Side-chain swaps in a nanobody against a DUF1488 domain-containing protein

Target, the DUF1488 domain-containing protein: MEALDFEPRVLANRRGVAFALAHANSTVQCVITLTTLQTHFWLDPQASDTQVLKTFRDGYGRIRAIAERKMLAHPAAKLELTPDDFARP

Starting nanobody: EVQLVESGGGLVQPGGSLTLSCAASGFTISGYLMAWYRQAPGKKRELVAGINTSDFTKYMDSVKGRFTISRDNAKNSVYLQMNSLRAEDTAVYYCAAIDLNYYSGGSEADYWGQGTLVTVSS

Folding the sequences together gives this model.
């Protein structure tokens, strides 16, 4: 488990973007998969780390809202966001 | 008030070309995913082309190589260049905007134009 809250970071294996979510006076360690960013935010599959982080930041409001909803449904110290989490009703 | 207004539709013969335009007002398109959808009679509305905030584009398979989406943030407008048109491209084409920071819970997109008809027929 990472000990510190940090700015969003592209994971070393480029599976996703790691970020932290403040919730109920605690911190949840989160990852949104690159597949999710590609599917729902139309991230270029050949994007650089800088472009990945820009896409994440441009969509952070929606990402945070979905992450908070998923955490309420499935409380955990760690959370992973996948394409199914962003499917429209 | 938010509006998306499409133009440029019409009747064209197979193999022909059309350019669709979408003028946006009431918001700035640079922060949105912008898209063209189409709906043929009796069929579901489908995503034709999309462009993200960094100008990366995506297309449905049947239009790849024939259609090009682009945008001009200074004119607050989005375009769809349609080349090598086929009868199956006949549909009402809709401009759409997806807000990355507002969660509406609604359809595929948050804002829609009224549509412009493209008819490909000899």
């Amino acid at each position: 488990m990472e000990a510190l809250d940090f700015e969003p970071r592209v994971l070393a294996n480029r599976r996703g973007v790691a970020f932290a979510l403040a919730h109920a006076n605690s911190t949840v360690q989160c990852v949104i998969t690159l597949t999710t960013l590609q599917t729902h935010f139309w991230l270029d599959p050949q994007a650089s780390d800088t472009q990945v982080l820009k896409t994440f930041r441009d969509g952070y409001g929606r990402i945070r809202a979905i992450a908070e909803r998923k955490m309420l449904a499935h409380p955990a110290a760690k959370l992973e966001l996948t394409p199914d989490d962003f499917a429209r009703p | 008030e938010v509006q998306l207004v499409e133009s440029g539709g019409g009747l064209v013969q197979p193999g022909g070309s059309l350019t669709l335009s979408c003028a946006a007002s009431g918001f700035t398109i640079s922060g949105y995913l912008m898209a063209w959808y189409r709906q043929a009679p009796g069929k579901k509305r489908e995503l034709v082309a999309g462009i993200n905030t960094s100008d990366f584009t995506k297309y449905m398979d049947s239009v790849k190589g024939r259609f090009t989406i682009s945008r001009d943030n200074a004119k607050n407008s989005v375009y769809l260049q349609m080349n090598s048109l086929r009868a199956e491209d006949t549909a009402v084409y809709y401009c759409a905007a997806i807000d990355l920071n507002y969660y509406s819970g609604g359809s595929e997109a948050d804002y829609w134009g009224q549509g412009t008809l493209v008819t490909v027929s000899s």

The site comprised target helices bearing F41, D58, R62 and R69, a loop around W42, and the C-terminal tail. At the start, the nanobody's CDR1, CDR2 and framework surrounded target W42, while CDR3 ran past R62 towards the tail. Residues are numbered sequentially along each chain, and all swaps were in the binder. All structures and outcomes were computed, and none was measured in a laboratory.

Design 1. M34Y/N52L replaced a CDR1 methionine that grazed target W42 and a CDR2 asparagine that hydrogen-bonded to its backbone. The pair was predicted to be severely damaging relative to the parent sequence, here the starting nanobody. No reliable binding pose emerged. Leucine's side chain cannot form that bond, and tyrosine may have crowded the nanobody core, but the effects were not separated.

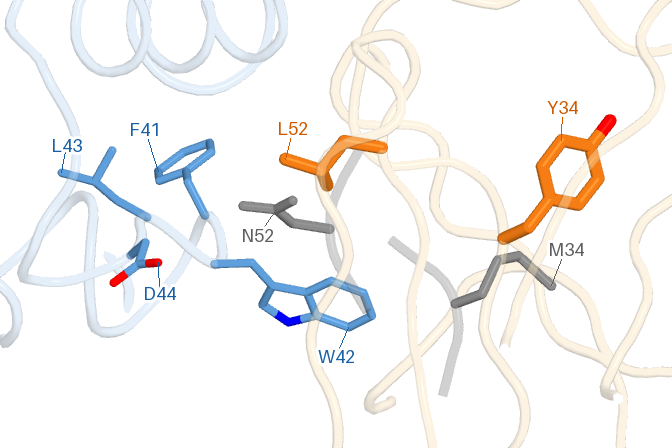
N52L and M34Y near target F41, W42, L43 and D44, with old side chains gray, new ones orange and target residues blue. Throughout, dashed lines are the polar contacts of just the one model drawn; the text follows the consensus of the predictions, so the two can differ.

Design 2. F56N/Y102R changed a CDR2 ring lying against target W42 through P45 and a CDR3 tyrosine with no persistent partner. The modelled interface improved greatly, and this became the parent sequence. N56 only brushed the target, but the R102 backbone hydrogen-bonded to target R62. Binder N52 gained a bond to the target F41 backbone, binder I98 met R62, and binder E108 formed a salt bridge with R88. These gains apparently outweighed lost contacts at binder A35 and S107.

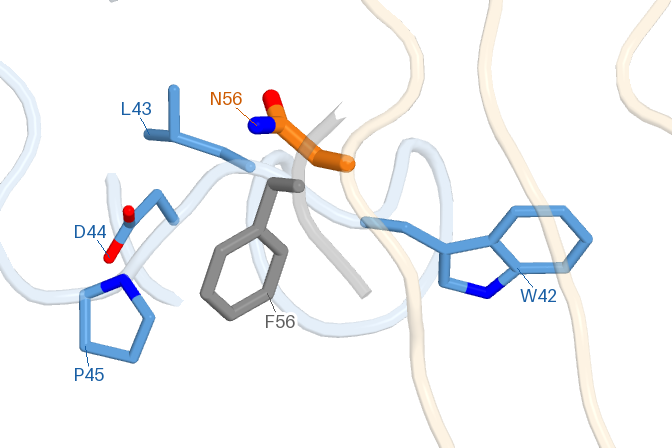
F56N beside target W42, L43, D44 and P45.

Design 3. D99S altered a CDR3 residue whose backbone bonded to target R62. The swap was predicted to be tolerated, with no gain, and was not kept. Binder positions 98, 99, 102 and 103 all lost interactions with R62, so the contacts did not explain the unchanged outcome.

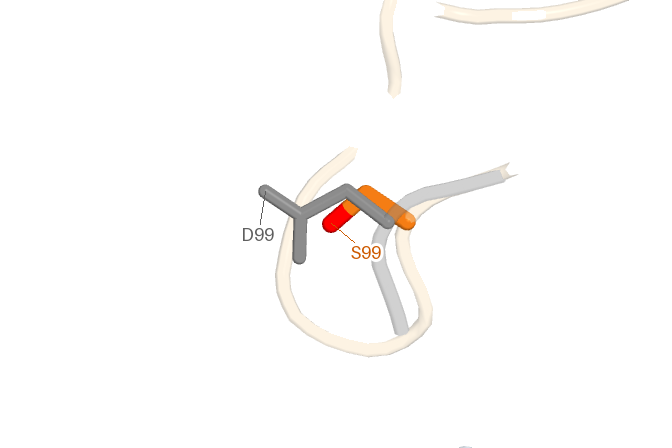
The D99S swap in close-up.

Design 4. R102Y/D110W replaced two CDR3 partners of target R62, one bonding through its backbone and the other through a salt bridge. A weaker binder was expected. W110 settled against target P89, while Y102 only skimmed the helix. Losing the acidic partner of R62 may have mattered, as may the reversal at 102.

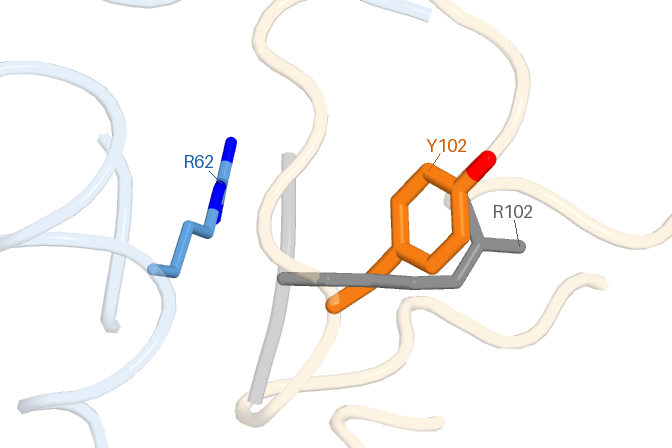
R102Y beside target R62.

Design 5. L33N/N56Y exchanged a CDR1 leucine resting on target F41 and W42 and an asparagine lightly touching W42 and D44. The modelled interface deteriorated sharply. N33 bonded to the F41 backbone and Y56 covered target L43 through P45, but binder N52 lost its own F41 bond and its W42 packing. A polar residue plausibly suited these two aromatic rings less well than leucine, although L33N was not tried alone.

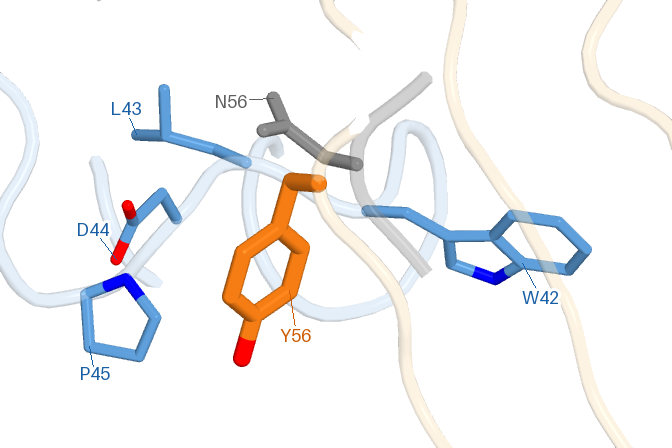
N56Y with target W42, L43, D44 and P45.

Design 6. D99T/G105M changed a backbone partner of target R62 and a CDR3 glycine grazing target R69 and P89. Predicted binding was about the same, and the parent sequence stayed. Contacts around R62 loosened as in design 3, and M105 merely brushed R69, suggesting that its added bulk found little to cover.

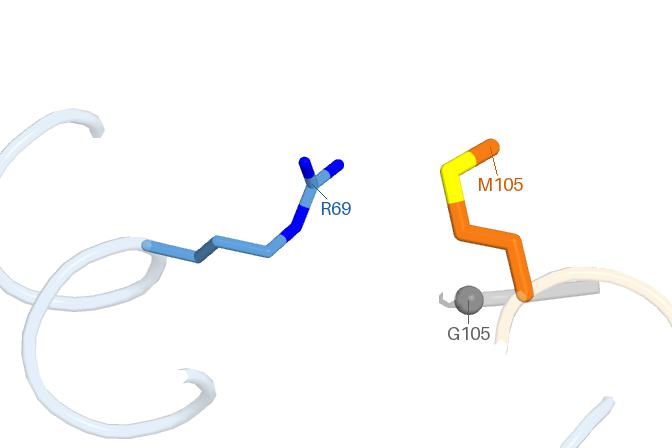
G105M near target R69.

Design 7. K58R/L100N replaced a CDR2 lysine lying on target W42 and a CDR3 leucine set against target F41, D58 and G59, with a main-chain bond to R62. The swaps were predicted to be damaging. Both new residues retained those contacts, and R58 added a bond to the target T39 backbone, but binder D99 and R102 lost their R62 bonds. Burying a polar amide in place of leucine was one possible cost.

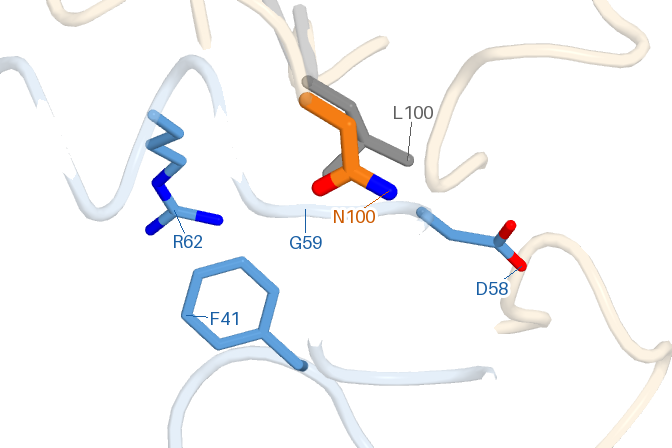
L100N among target F41, D58, G59 and R62.

Design 8. S54D changed a CDR2 serine that hydrogen-bonded to target K54. It was predicted to be advantageous and joined the parent sequence. D54 lay against K54 and formed a salt bridge with it. This charge pairing probably outweighed both repulsion from nearby target D58 and the loss of the bridge between binder E108 and target R88.

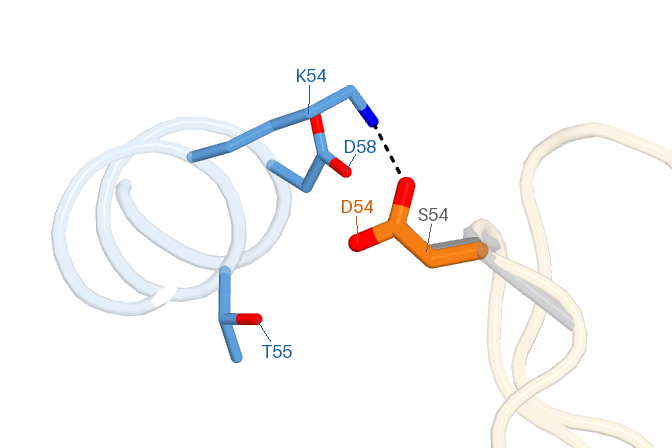
S54D with target K54, T55 and D58.

Design 9. R102H/S104K altered a backbone partner of target R62 and a CDR3 serine at the edge of target R69. The modelled interface deteriorated. H102 lacked the R62 bond, and K104 found no lasting partner. As in design 4, removing R102 may have unsettled the loop, though lysine near R69 could also have been unfavorable.

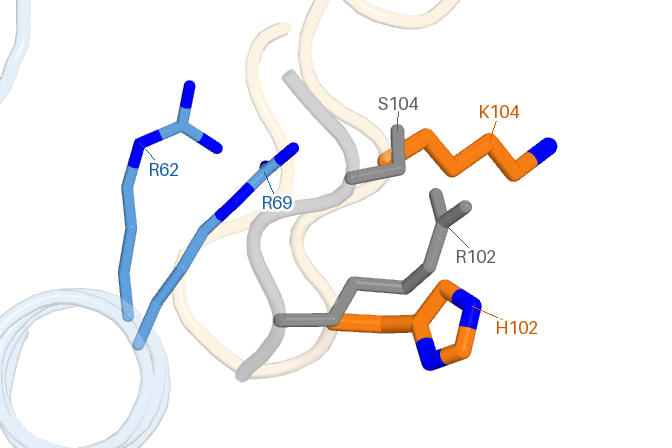
R102H and S104K near target R62 and R69.

Design 10. K58F/E108Y replaced the lysine on target W42 and a CDR3 glutamate that now only grazed target R62. This design was expected to be a stronger binder and became the parent sequence. F58 stayed on W42. Y108 nestled against target H40, A87, R88 and P89, bonding to the H40 backbone and, through its own backbone, to R62. Binder framework residues Y37 and L47 also reached P89. Broader coverage of the tail was a likely benefit, and F58 may have contributed too.

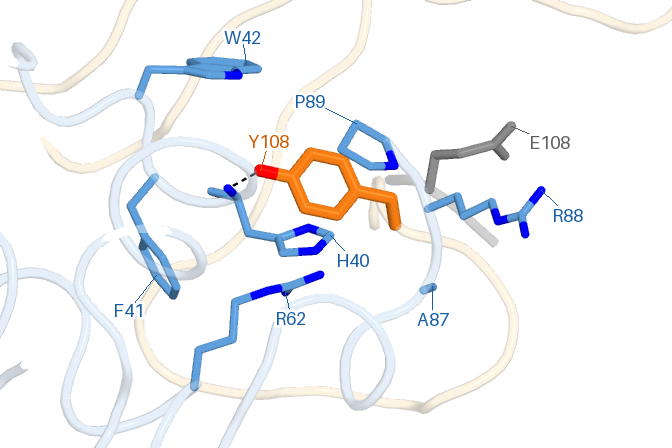
E108Y among target H40, W42, R62, A87, R88 and P89.

Design 11. D99S was tried in the new parent sequence, where the D99 backbone still bonded to target R62. It was again predicted to be tolerated and was not retained. This time S99 preserved the bond, consistent with an interaction that did not require the acidic side chain.

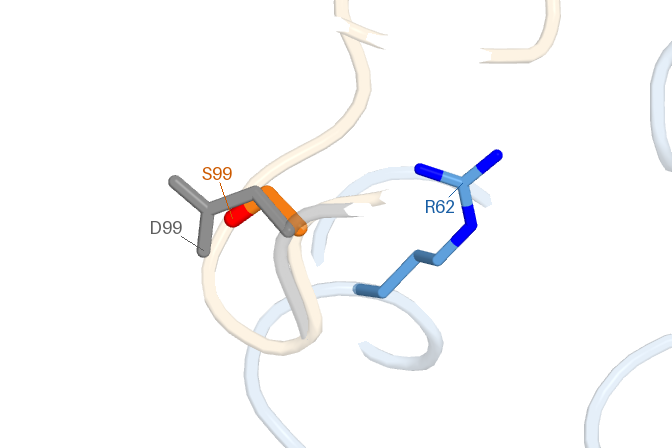
D99S beside target R62.

Design 12. N56F restored phenylalanine where asparagine brushed target W42 and D44. The modelled interface neither improved nor deteriorated, so N56 remained. F56 rested on target D44 and Q51 without evident benefit. This indifference pointed to Y102R as the likelier source of the gain in design 2, although the background had since changed.

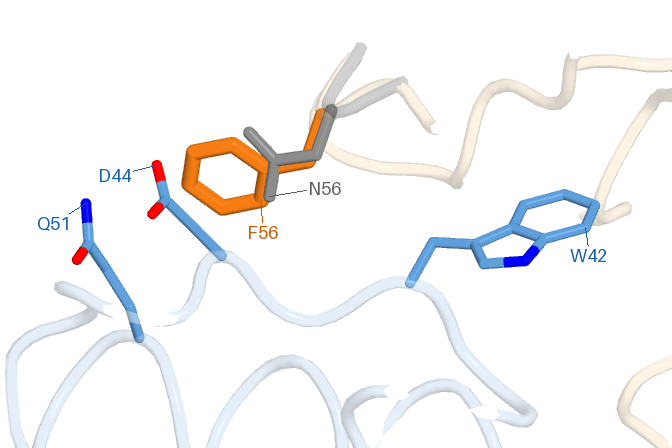
N56F with target W42, D44 and Q51.

Design 13. D99E/Y108V changed a backbone partner of target R62 and the tyrosine spanning target H40 and the tail. The result was expected to bind more weakly. E99 kept its bond, but V108 reached only target R88, and the framework lost contact with P89. Valine, short and lacking a hydroxyl, probably could not bridge the same gap.

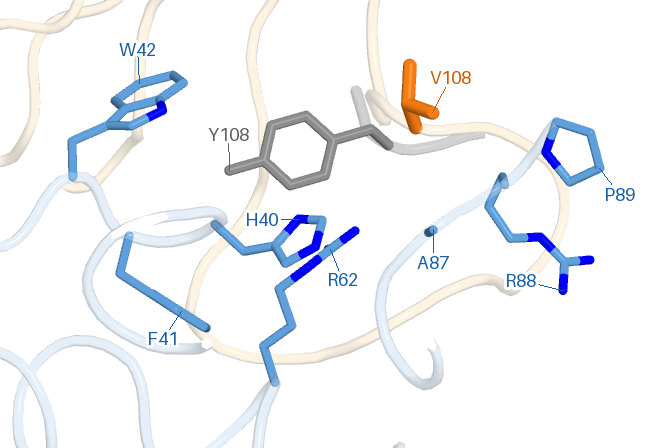
Y108V among target H40, W42, R62, A87, R88 and P89.

Design 14. G105P replaced the glycine skimming target R69. Proline was predicted to be tolerated but was not carried forward. It sat more closely against R69 with no other contact changes, suggesting that the loop did not need glycine's flexibility here.

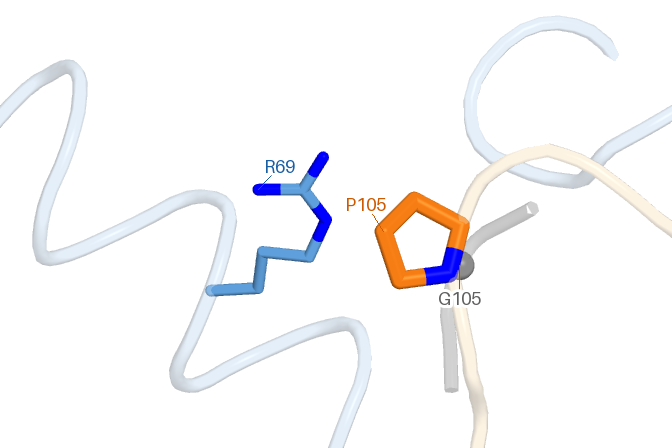
G105P beside target R69.

Design 15. Y103L exchanged a CDR3 tyrosine that lay against target R62, I66 and A87 and bonded to the A87 backbone. The swap was predicted to be highly damaging. L103 touched I66 and R69 but lost R62 and A87, while binder Y37 and L47 parted from target P89. The broad ring may have helped hold the tail against the binder.

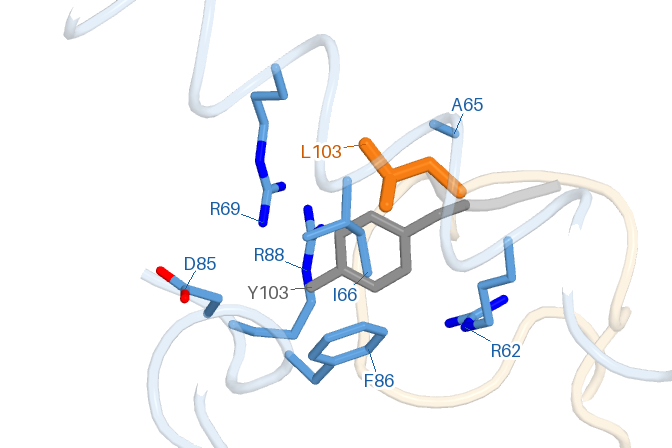
Y103L near target R62, I66, R69, F86 and R88.

Design 16. N56P/Y103F changed the asparagine near target W42 and D44 and the tyrosine bonded to the target A87 backbone. A far weaker binder was expected, and the complex could not be modelled with confidence. Proline may have distorted CDR2, or the missing hydroxyl may have mattered; this pair alone could not distinguish them.

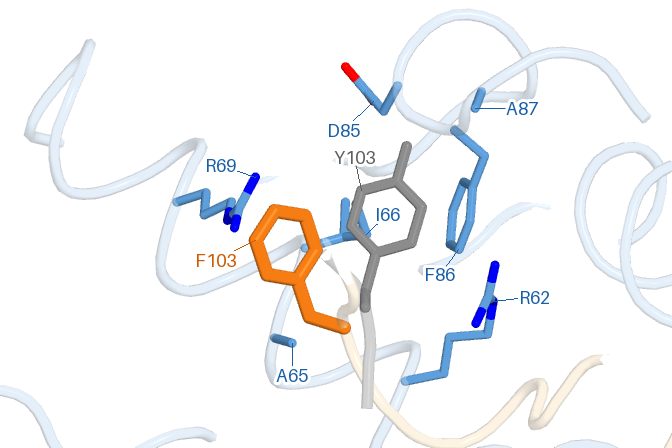
Y103F, overlaid on the parent's pose, with target R62, I66, R69 and A87.

Design 17. A35L enlarged a CDR1 alanine in marginal contact with target W42. The modelled interface deteriorated drastically, leaving no dependable pose. Leucine probably intruded on the space occupied by the tryptophan.

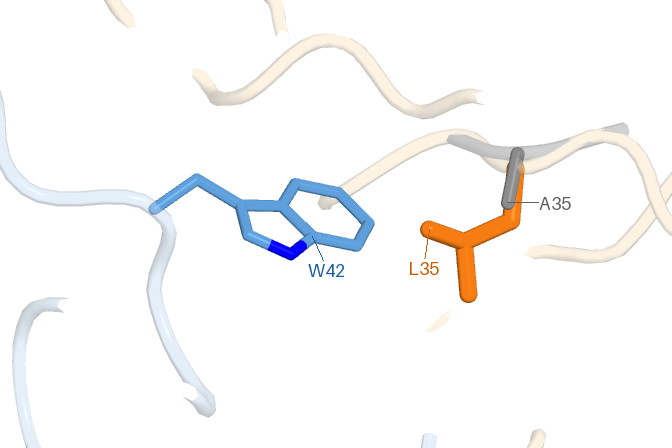
A35L, overlaid on the parent's pose, beside target W42.

Design 18. Y103F alone removed the hydroxyl from the tyrosine contacting target R62, I66 and A87. It was predicted to be tolerated, and the parent sequence stood. F103 lost the hydrogen bond but kept the packing and also met target R69. The ring therefore seemed to matter more than the hydroxyl, which implicated N56P in design 16.

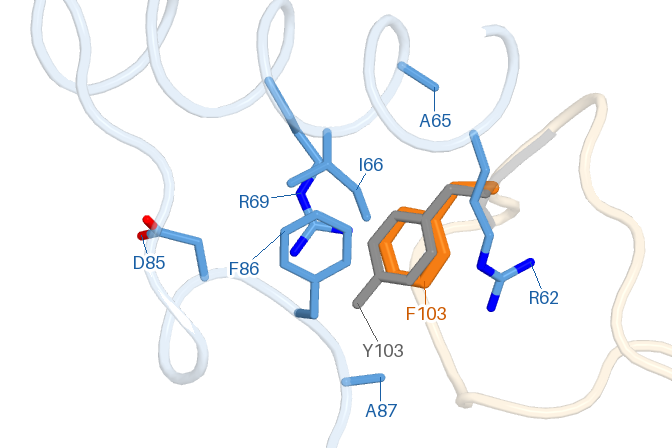
Y103F with target R62, I66, R69 and A87.

The best overall was design 10, carrying S54D/F56N/K58F/Y102R/E108Y. Its interface was modelled with confidence, and it was expected to be a much stronger binder than the start.

Final nanobody: EVQLVESGGGLVQPGGSLTLSCAASGFTISGYLMAWYRQAPGKKRELVAGINTDDNTFYMDSVKGRFTISRDNAKNSVYLQMNSLRAEDTAVYYCAAIDLNRYSGGSYADYWGQGTLVTVSS

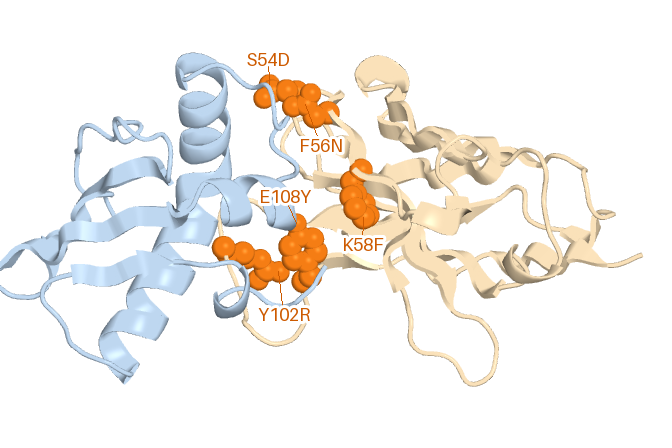
The final complex, with the target pale blue, the binder pale orange and side chains that differ from the start as orange spheres.

The predictions favored a largely hydrophobic cradle for target F41 and W42, built from binder L33, L47 and F58, with N52 bonding to the target backbone and a small residue at 35. Aspartate at binder position 54 suited target K54. In CDR3, they favored an aromatic ring at 103 and tyrosine at 108 to engage the tail, with L100, R102 and acidic D110 holding target R62. Binder positions 99 and 105 accepted several side chains, and 56 accepted asparagine or phenylalanine. The clearest swaps to avoid were leucine at 35 or 103. Paired swaps argued, less directly, against proline at 56, polar residues at 33 or 100, valine at 108, and the loss of N52, R102 or D110.